An aspartate on a helix of the target, a recombinase family protein from a Planctomycetaceae bacterium, lies at the centre of the site considered here, where arginine, serine, proline and tyrosine from a 79-residue minibinder converge on it. The structures that follow are predicted, and every outcome is computed from their interfaces rather than measured.

The target sequence is: MNHKQPIRPAIYVRASSKGPVGTGAIASQVDALRARIRQDDLVLEGSFCFIDEGASGISSHRPALDRLRDQVAMGAVDRIYVHSPDRLAWNRDDYVLIIDDFQHFGIEIIFIDQALKGGPVEKPL

The starting design is: NSEEERLRRLYRQDKAEMVEYMRRRAEGEGSGRDAILSMIGAVATPELLRNLLENHADAVSPYVQWKMERLLERLEAQQ

Folding the sequences together gives this model.
């Protein structure tokens, strides 16, 4: 079973604001993430766009992140595109836990804000 | 805390009721999955986790099941 399969990308987006400001922030992130996936010669399936609206505090539920975690555990995702570390995690402790889990599943995580800054940034939030 | 005490009480009294409680809390709008996993971590023994994984794995999401497997591994490594 050594067939090479295409990399299966997903995007994760989070916005803390509601209403028109929050909607615009989501659309801007989605557009940028889709553009980067196109640059990587990959195809994003519509069902692999995970968005949490109005999720601003550590006590907030993140149902789209939970759905992404399930897809990862089922082996359906190879690479996750996120705008920046603060869109993925509440704080450094939360970040480490999320990254550690994804690393166990062999997930590659791409933060596109770091490429826009002209150099790699490896430090989490 | 009171959620940990409730989980322990349900386990002693009725494992099927405990499993349904965990499923509702993990899927509901209340605590979310991170809270349920934290409570499990606070009360879990290797015996509890083995029973859940062997007999009730389909009652929890794939990610929650994996987190329980990881916790069991850590607890057994401490023996």
């Amino acid at each position: 079973m050594n067939h090479k399969q295409p990399i299966r990308p997903a995007i994760y987006v989070r916005a803390s604001s509601k209403g028109p400001v929050g909607t615009g922030a989501i659309a801007s992130q989605v557009d940028a993430l889709r553009a980067r996936i196109r640059q990587d010669d990959l195809v994003l399936e519509g069902s692999f766009c995970f968005i949490d609206e109005g999720a601003s505090g550590i006590s907030s539920h993140r149902p789209a992140l939970d759905r992404l975690r399930d897809q990862v555990a089922m082996g359906a995702v190879d690479r996750i595109y996120v705008h920046s570390p603060d869109r993925l995690a509440w704080n450094r402790d939360d970040y480490v836990l999320i990254i550690d889990d994804f690393q166990h599943f062999g997930i590659e995580i791409i933060f596109i804000d770091q490429a826009l800054k002209g150099g790699p940034v490896e430090k989490p939030l | 805390n009171s959620e940990e005490e409730r989980l322990r009480r349900l386990y002693r009294q009725d494992k099927a009721e405990m499993v349904e409680y965990m499923r509702r809390r993990a899927e509901g709008e209340g605590s979310g999955r991170d809270a349920i996993l934290s409570m499990i971590g606070a009360v879990a023994t290797p015996e509890l986790l083995r029973n859940l994984l062997e007999n009730h794995a389909d009652a929890v999401s794939p990610y929650v099941q994996w987190k329980m497997e990881r916790l069991l591994e850590r607890l057994e490594a401490q023996q």

That aspartate is the target's D70. From binder helix 3, R33 forms a salt bridge with it and lies against target D66, while D34 pairs with target R69. The binder's loop residue S61 hydrogen-bonds to D70. On binder helix 5, P62 rests against target D70 and M74, Y63 against target R69, D70 and D101, and W66 against target D101, H104 and F105. Further along that helix, K67 pairs with target D101 and R70 hydrogen-bonds to target H104. Each variant is made from the best design so far and compared with it, and all mutations are in the binder.

R33->Y + I36->V + W66->F gives a large predicted gain. Y33 replaces the salt bridge to target D70 with a hydrogen bond and packing, and stays against target D66. F66 covers the same target residues as the larger tryptophan, while position 36, on helix 3, has no lasting contact before or after. The new rings may fit the surface better, but no single mutation can be credited. All three are carried forward.

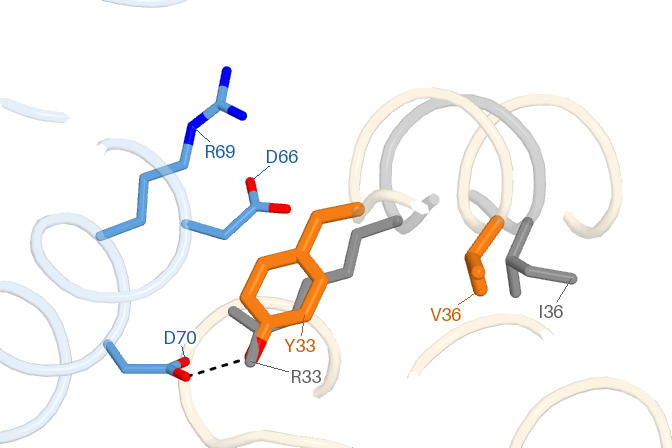
R33->Y and I36->V beside target D66, R69 and D70, with old side chains in gray, new ones in orange and target residues in blue. Only one of the repeated predictions is pictured each time, with dashes for its possible hydrogen bonds; only those that persist from model to model count as bonds in the text.

D34->F leads to a predicted loss. The aspartate on helix 3 forms salt bridges with target R62 and R69, although it also lies near the like charge of target D94. Phenylalanine finds no stable partner. The attraction to the arginines appears to be worth more than any relief from repulsion, and D34 stays.

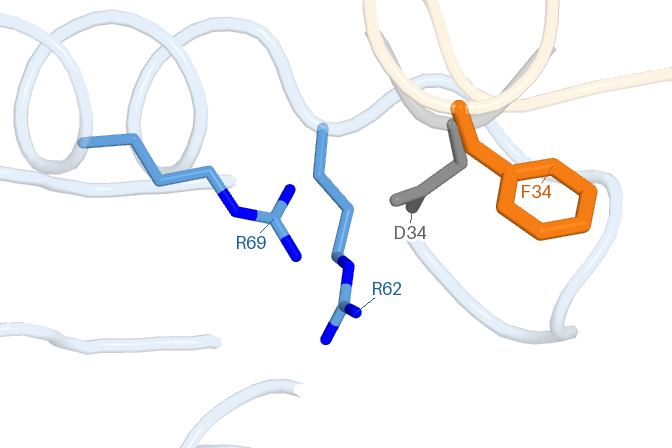
D34->F with target R62 and R69.

S31->T leaves the prediction essentially unchanged. This loop serine has a backbone hydrogen bond with target H61, whereas threonine only grazes that residue. The bond seems to contribute little, and the mutation is not kept.

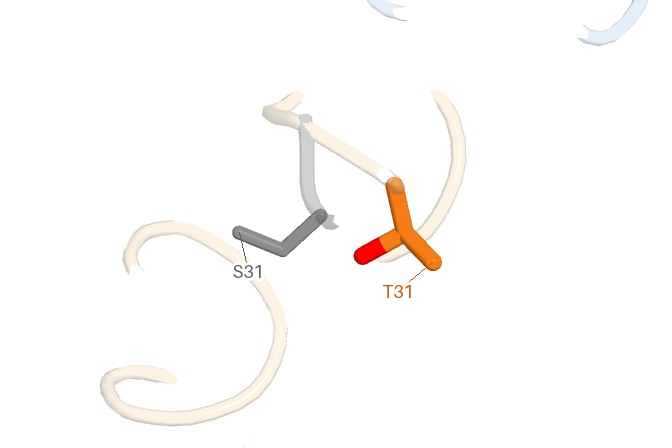
S31->T, with no target residue near enough to be drawn.

With P62->Q + Y63->F + R70->L, the predicted loss is large. These helix 5 mutations remove the proline that rests on target D70 and M74, the hydroxyl available to target D101, and the arginine that now pairs with target D100. The variant cannot be placed reliably on the target, so its new contacts are unknown and the loss cannot be divided among the mutations.

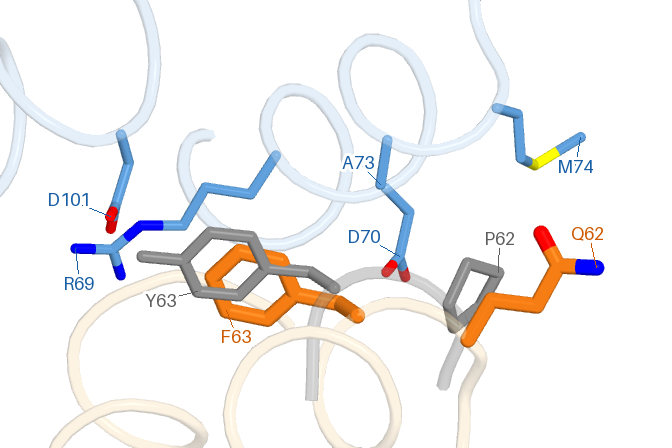
Y63->F and P62->Q laid onto the earlier design's pose, with target R69, D70, A73, M74 and D101.

G32->E + Y33->D + F66->R also produces a large predicted loss, again without a dependable binding arrangement. Previously, the loop glycine skims target H61 and D66, Y33 lies on target D66 and D70, and F66 covers target D101, H104 and F105. Carboxylates at 32 and 33 would plausibly be repelled by the aspartates, and arginine may be a poor substitute for the ring at 66, but neither effect is isolated.

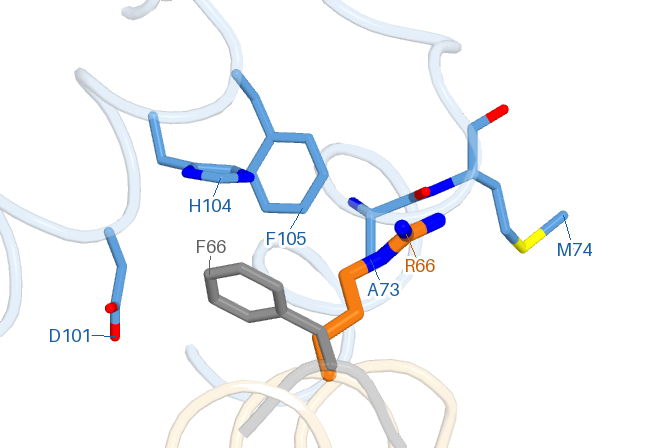
F66->R laid onto the earlier design's pose, with target A73, M74, D101, H104 and F105.

S61->A makes no appreciable difference to predicted binding. Without the hydroxyl, this loop position loses its hydrogen bond to target D70 and keeps only a glancing contact. In this design the neighbouring interactions apparently suffice. Serine is retained.

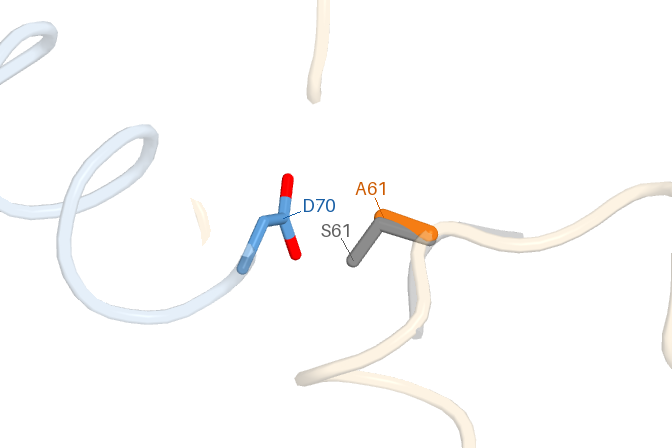
S61->A next to target D70.

L48->M brings a predicted gain and is carried forward. Neither side chain at this helix 4 position makes sustained contact with the target. Elsewhere, binder S31 gains hydrogen bonds to target D66 and R69, and binder G32 gains a backbone bond to D66. Binder D34 loses both its salt bridge to target R62 and its proximity to target D94. The benefit is presumably indirect, perhaps through an adjustment in the binder's own packing.

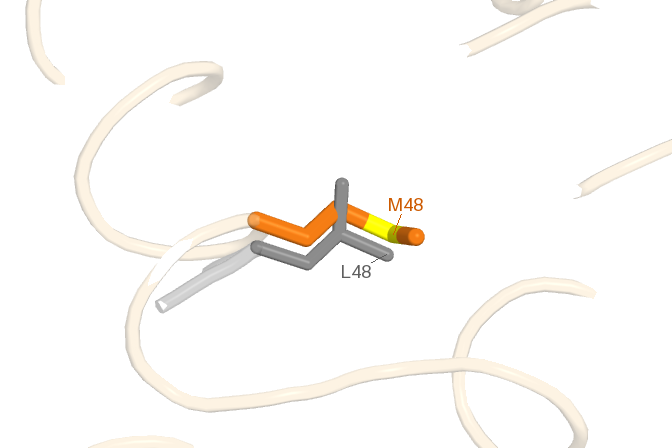
L48->M, with no target residue close enough to appear.

S61->A, repeated in the design carrying M48, is again neutral in the prediction. The hydrogen bond to target D70 disappears, as do the new bonds from binder S31 and G32, while binder D34 returns to target R62 and D94. Because those loop bonds can go without evident cost, they are a doubtful explanation for the gain from M48. The design keeps S61.

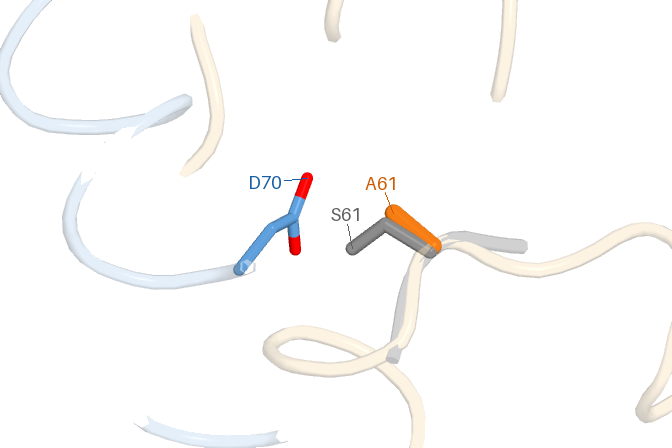
S61->A in the M48 design, with target D70.

F66->M causes a large predicted loss. Methionine still reaches target H104 and F105, but it lacks the phenylalanine's contact with target D101, and the binder adopts a different pose. Since both side chains are hydrophobic, the result suggests that shape matters here: a flat, rigid ring may seat helix 5 in a way that a flexible chain cannot.

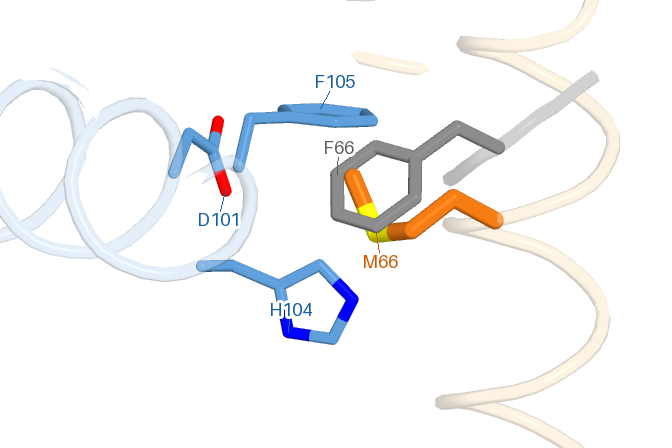
F66->M with target D101, H104 and F105.

For G30->N + Y33->R + D34->M, the outcome is a large predicted loss. The loop at position 30 loses its backbone-to-backbone hydrogen bond with target R62, and M34 offers nothing in place of the salt bridge to target R69. R33 recovers the original ion pair with target D70 but gives up the tyrosine's packing there. Any of these may contribute, and adding a complementary charge is not enough to offset them.

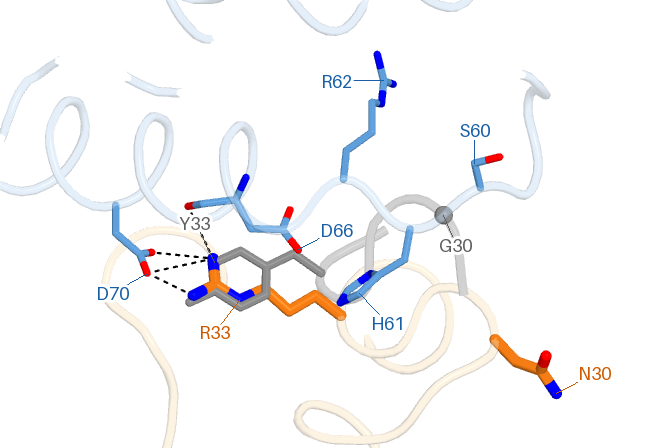
Y33->R and G30->N with target S60, H61, R62, D66 and D70.

Y33->H results in a predicted loss. Histidine preserves the tyrosine's packing and hydrogen bonds with target D66 and D70, and even adds a bond to the D66 backbone, so the local contacts do not explain the result. The bonds from binder S31 and G32 to target D66 and R69 are lost, but they also vanish in the neutral S61->A variant. Y33 stays.

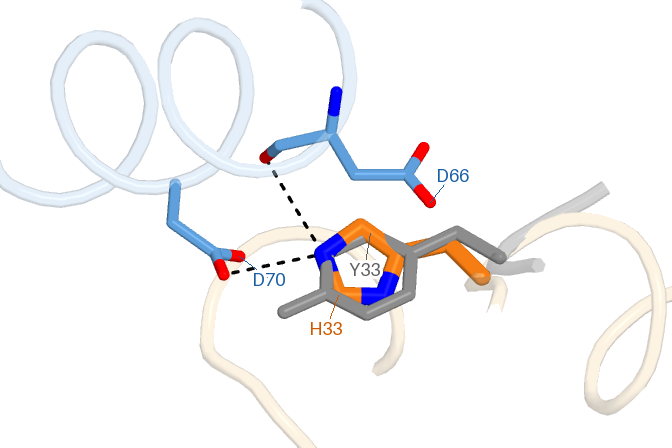
Y33->H beside target D66 and D70.

V60->I yields a predicted gain, making this the best design so far. Neither residue engages the target steadily from this loop, and the same S31 and G32 bonds disappear once more, so the contacts offer no clear cause. One possibility is that the larger side chain settles the loop leading through S61 into helix 5.

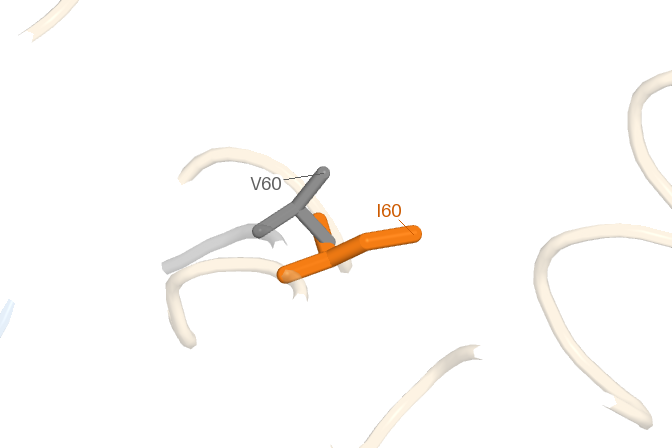
V60->I, with no target residue within drawing distance.

D34->L + Y63->F + F66->L incurs a large predicted loss. L34 leans on target R69 but cannot form the salt bridges to R62 and R69. F63 keeps the ring's packing while losing the hydrogen bonds to target R69 and D101. L66 touches target A73 and F105, leaving D101 and H104. Binder R70 also loses a salt bridge to D101, although binder E27 gains a backbone bond to target H61. The broad retreat from D101 is a plausible cause, but the mutations cannot be separated.

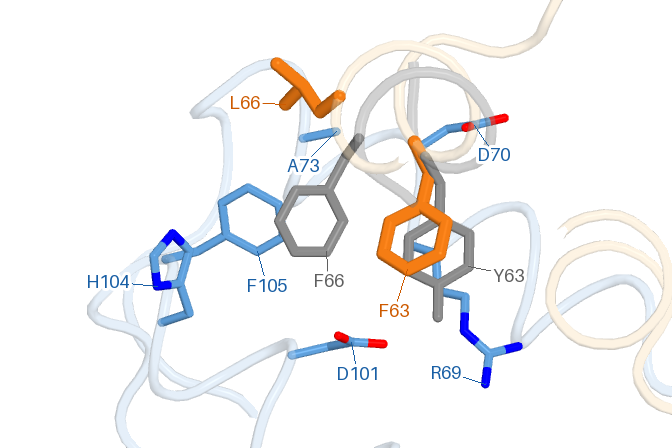
Y63->F and F66->L with target R69, D70, A73, D101, H104 and F105.

After K67->R, predicted binding is about the same. Arginine maintains the salt bridge from helix 5 to target D101, without the lysine's packing against that residue. This suggests that either positive side chain can serve, and lysine remains in place.

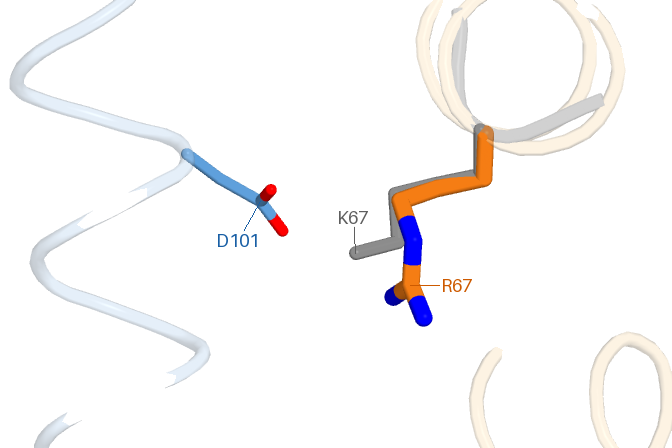
K67->R next to target D101.

S61->A, now made in the design carrying I60, gives a large predicted loss. The serine hydrogen-bonds to target D70 as before, but this time the alanine variant has no trustworthy placement on the target. The only sequence difference from the previous test is the adjacent isoleucine, which may make the loop more dependent on the hydroxyl, although the contacts do not show how. Tolerance of a mutation in one design need not carry over to the next.

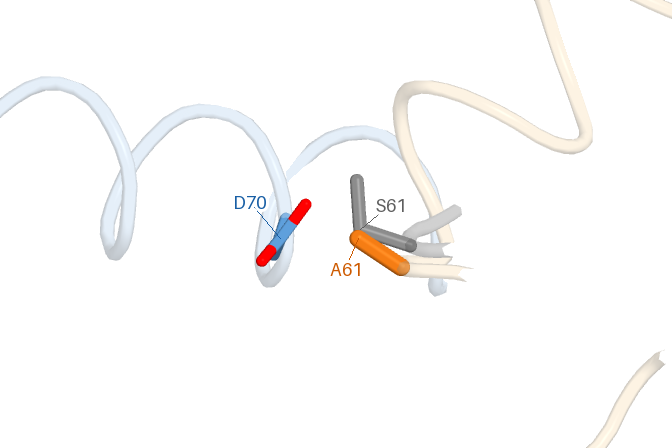
S61->A in the I60 design, with target D70.

Y63->G leads to a large predicted loss. The tyrosine lies across target R69, D70 and D101 and hydrogen-bonds to R69 and D101, whereas with glycine no convincing complex emerges. Removing the side chain probably empties the middle of the interface, and glycine's flexibility may also weaken helix 5.

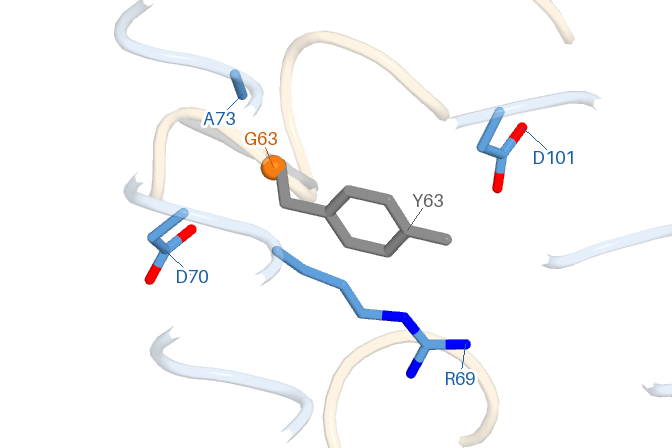
Y63->G laid onto the earlier design's pose, with target R69, D70, A73 and D101.

Y33->G + S61->G + Y63->F likewise shows a large predicted loss. G33 retains only a faint contact with target D66, and G61 with target D70, so the hydroxyl bonds from these positions to D70 are gone, along with the packing of Y33. F63 stays in place but no longer hydrogen-bonds to target R69 or D101. The result is consistent with a role for hydroxyls at this acidic site, though it does not distinguish them from the missing ring or the added flexibility.

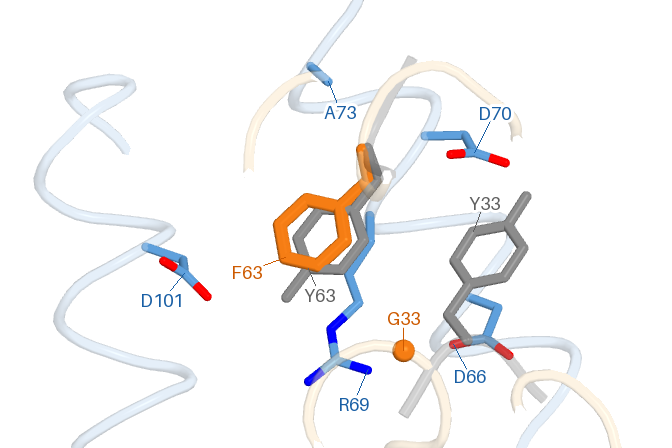
Y63->F and Y33->G with target D66, R69, D70, A73 and D101.

The best design overall is the one reached with V60->I, which carries R33->Y + I36->V + L48->M + V60->I + W66->F. It represents a large predicted gain over the start, and its interface is modelled with confidence.

Its sequence is: NSEEERLRRLYRQDKAEMVEYMRRRAEGEGSGYDAVLSMIGAVATPEMLRNLLENHADAISPYVQFKMERLLERLEAQQ

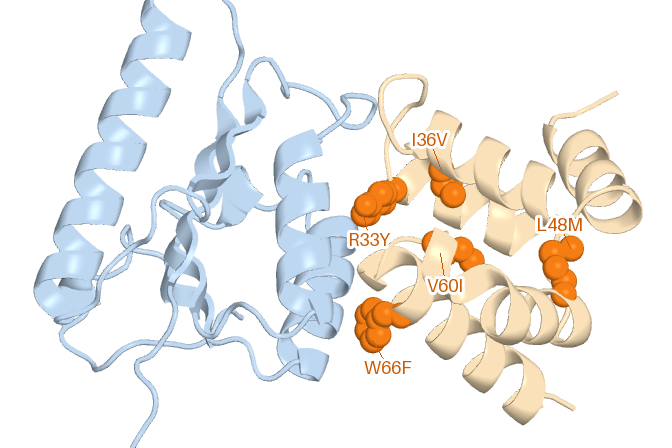
The whole final complex, with the target in pale blue, the binder in pale orange and side chains that differ from the start as orange spheres.

Against this target, the predictions favor a binder that lays aromatic rings over a largely acidic surface and supplies hydrogen bonds to its aspartates. At binder position 33, tyrosine is preferred to histidine for covering target D66 and D70. Position 63 is best left as a tyrosine spanning target R69, D70 and D101; every variant with phenylalanine there fares much worse, though always in company with other mutations. Position 66 favors phenylalanine against target D101, H104 and F105. Binder S61 and P62 complete the contact around D70, and the serine matters most when isoleucine precedes it.

Around this centre, the predictions favor aspartate at binder position 34, facing target R62 and R69, and accept lysine or arginine at 67, facing target D101. Binder R70 pairs with target D100 and D101, but is never tested alone. Methionine at 48 and isoleucine at 60 improve predicted binding without steady target contact. The changes to avoid are hydrophobic replacements at 34, non-aromatic side chains at 66, glycine at 63, and combinations that strip away the hydroxyls or place new negative charge beside the target's D66 and D70.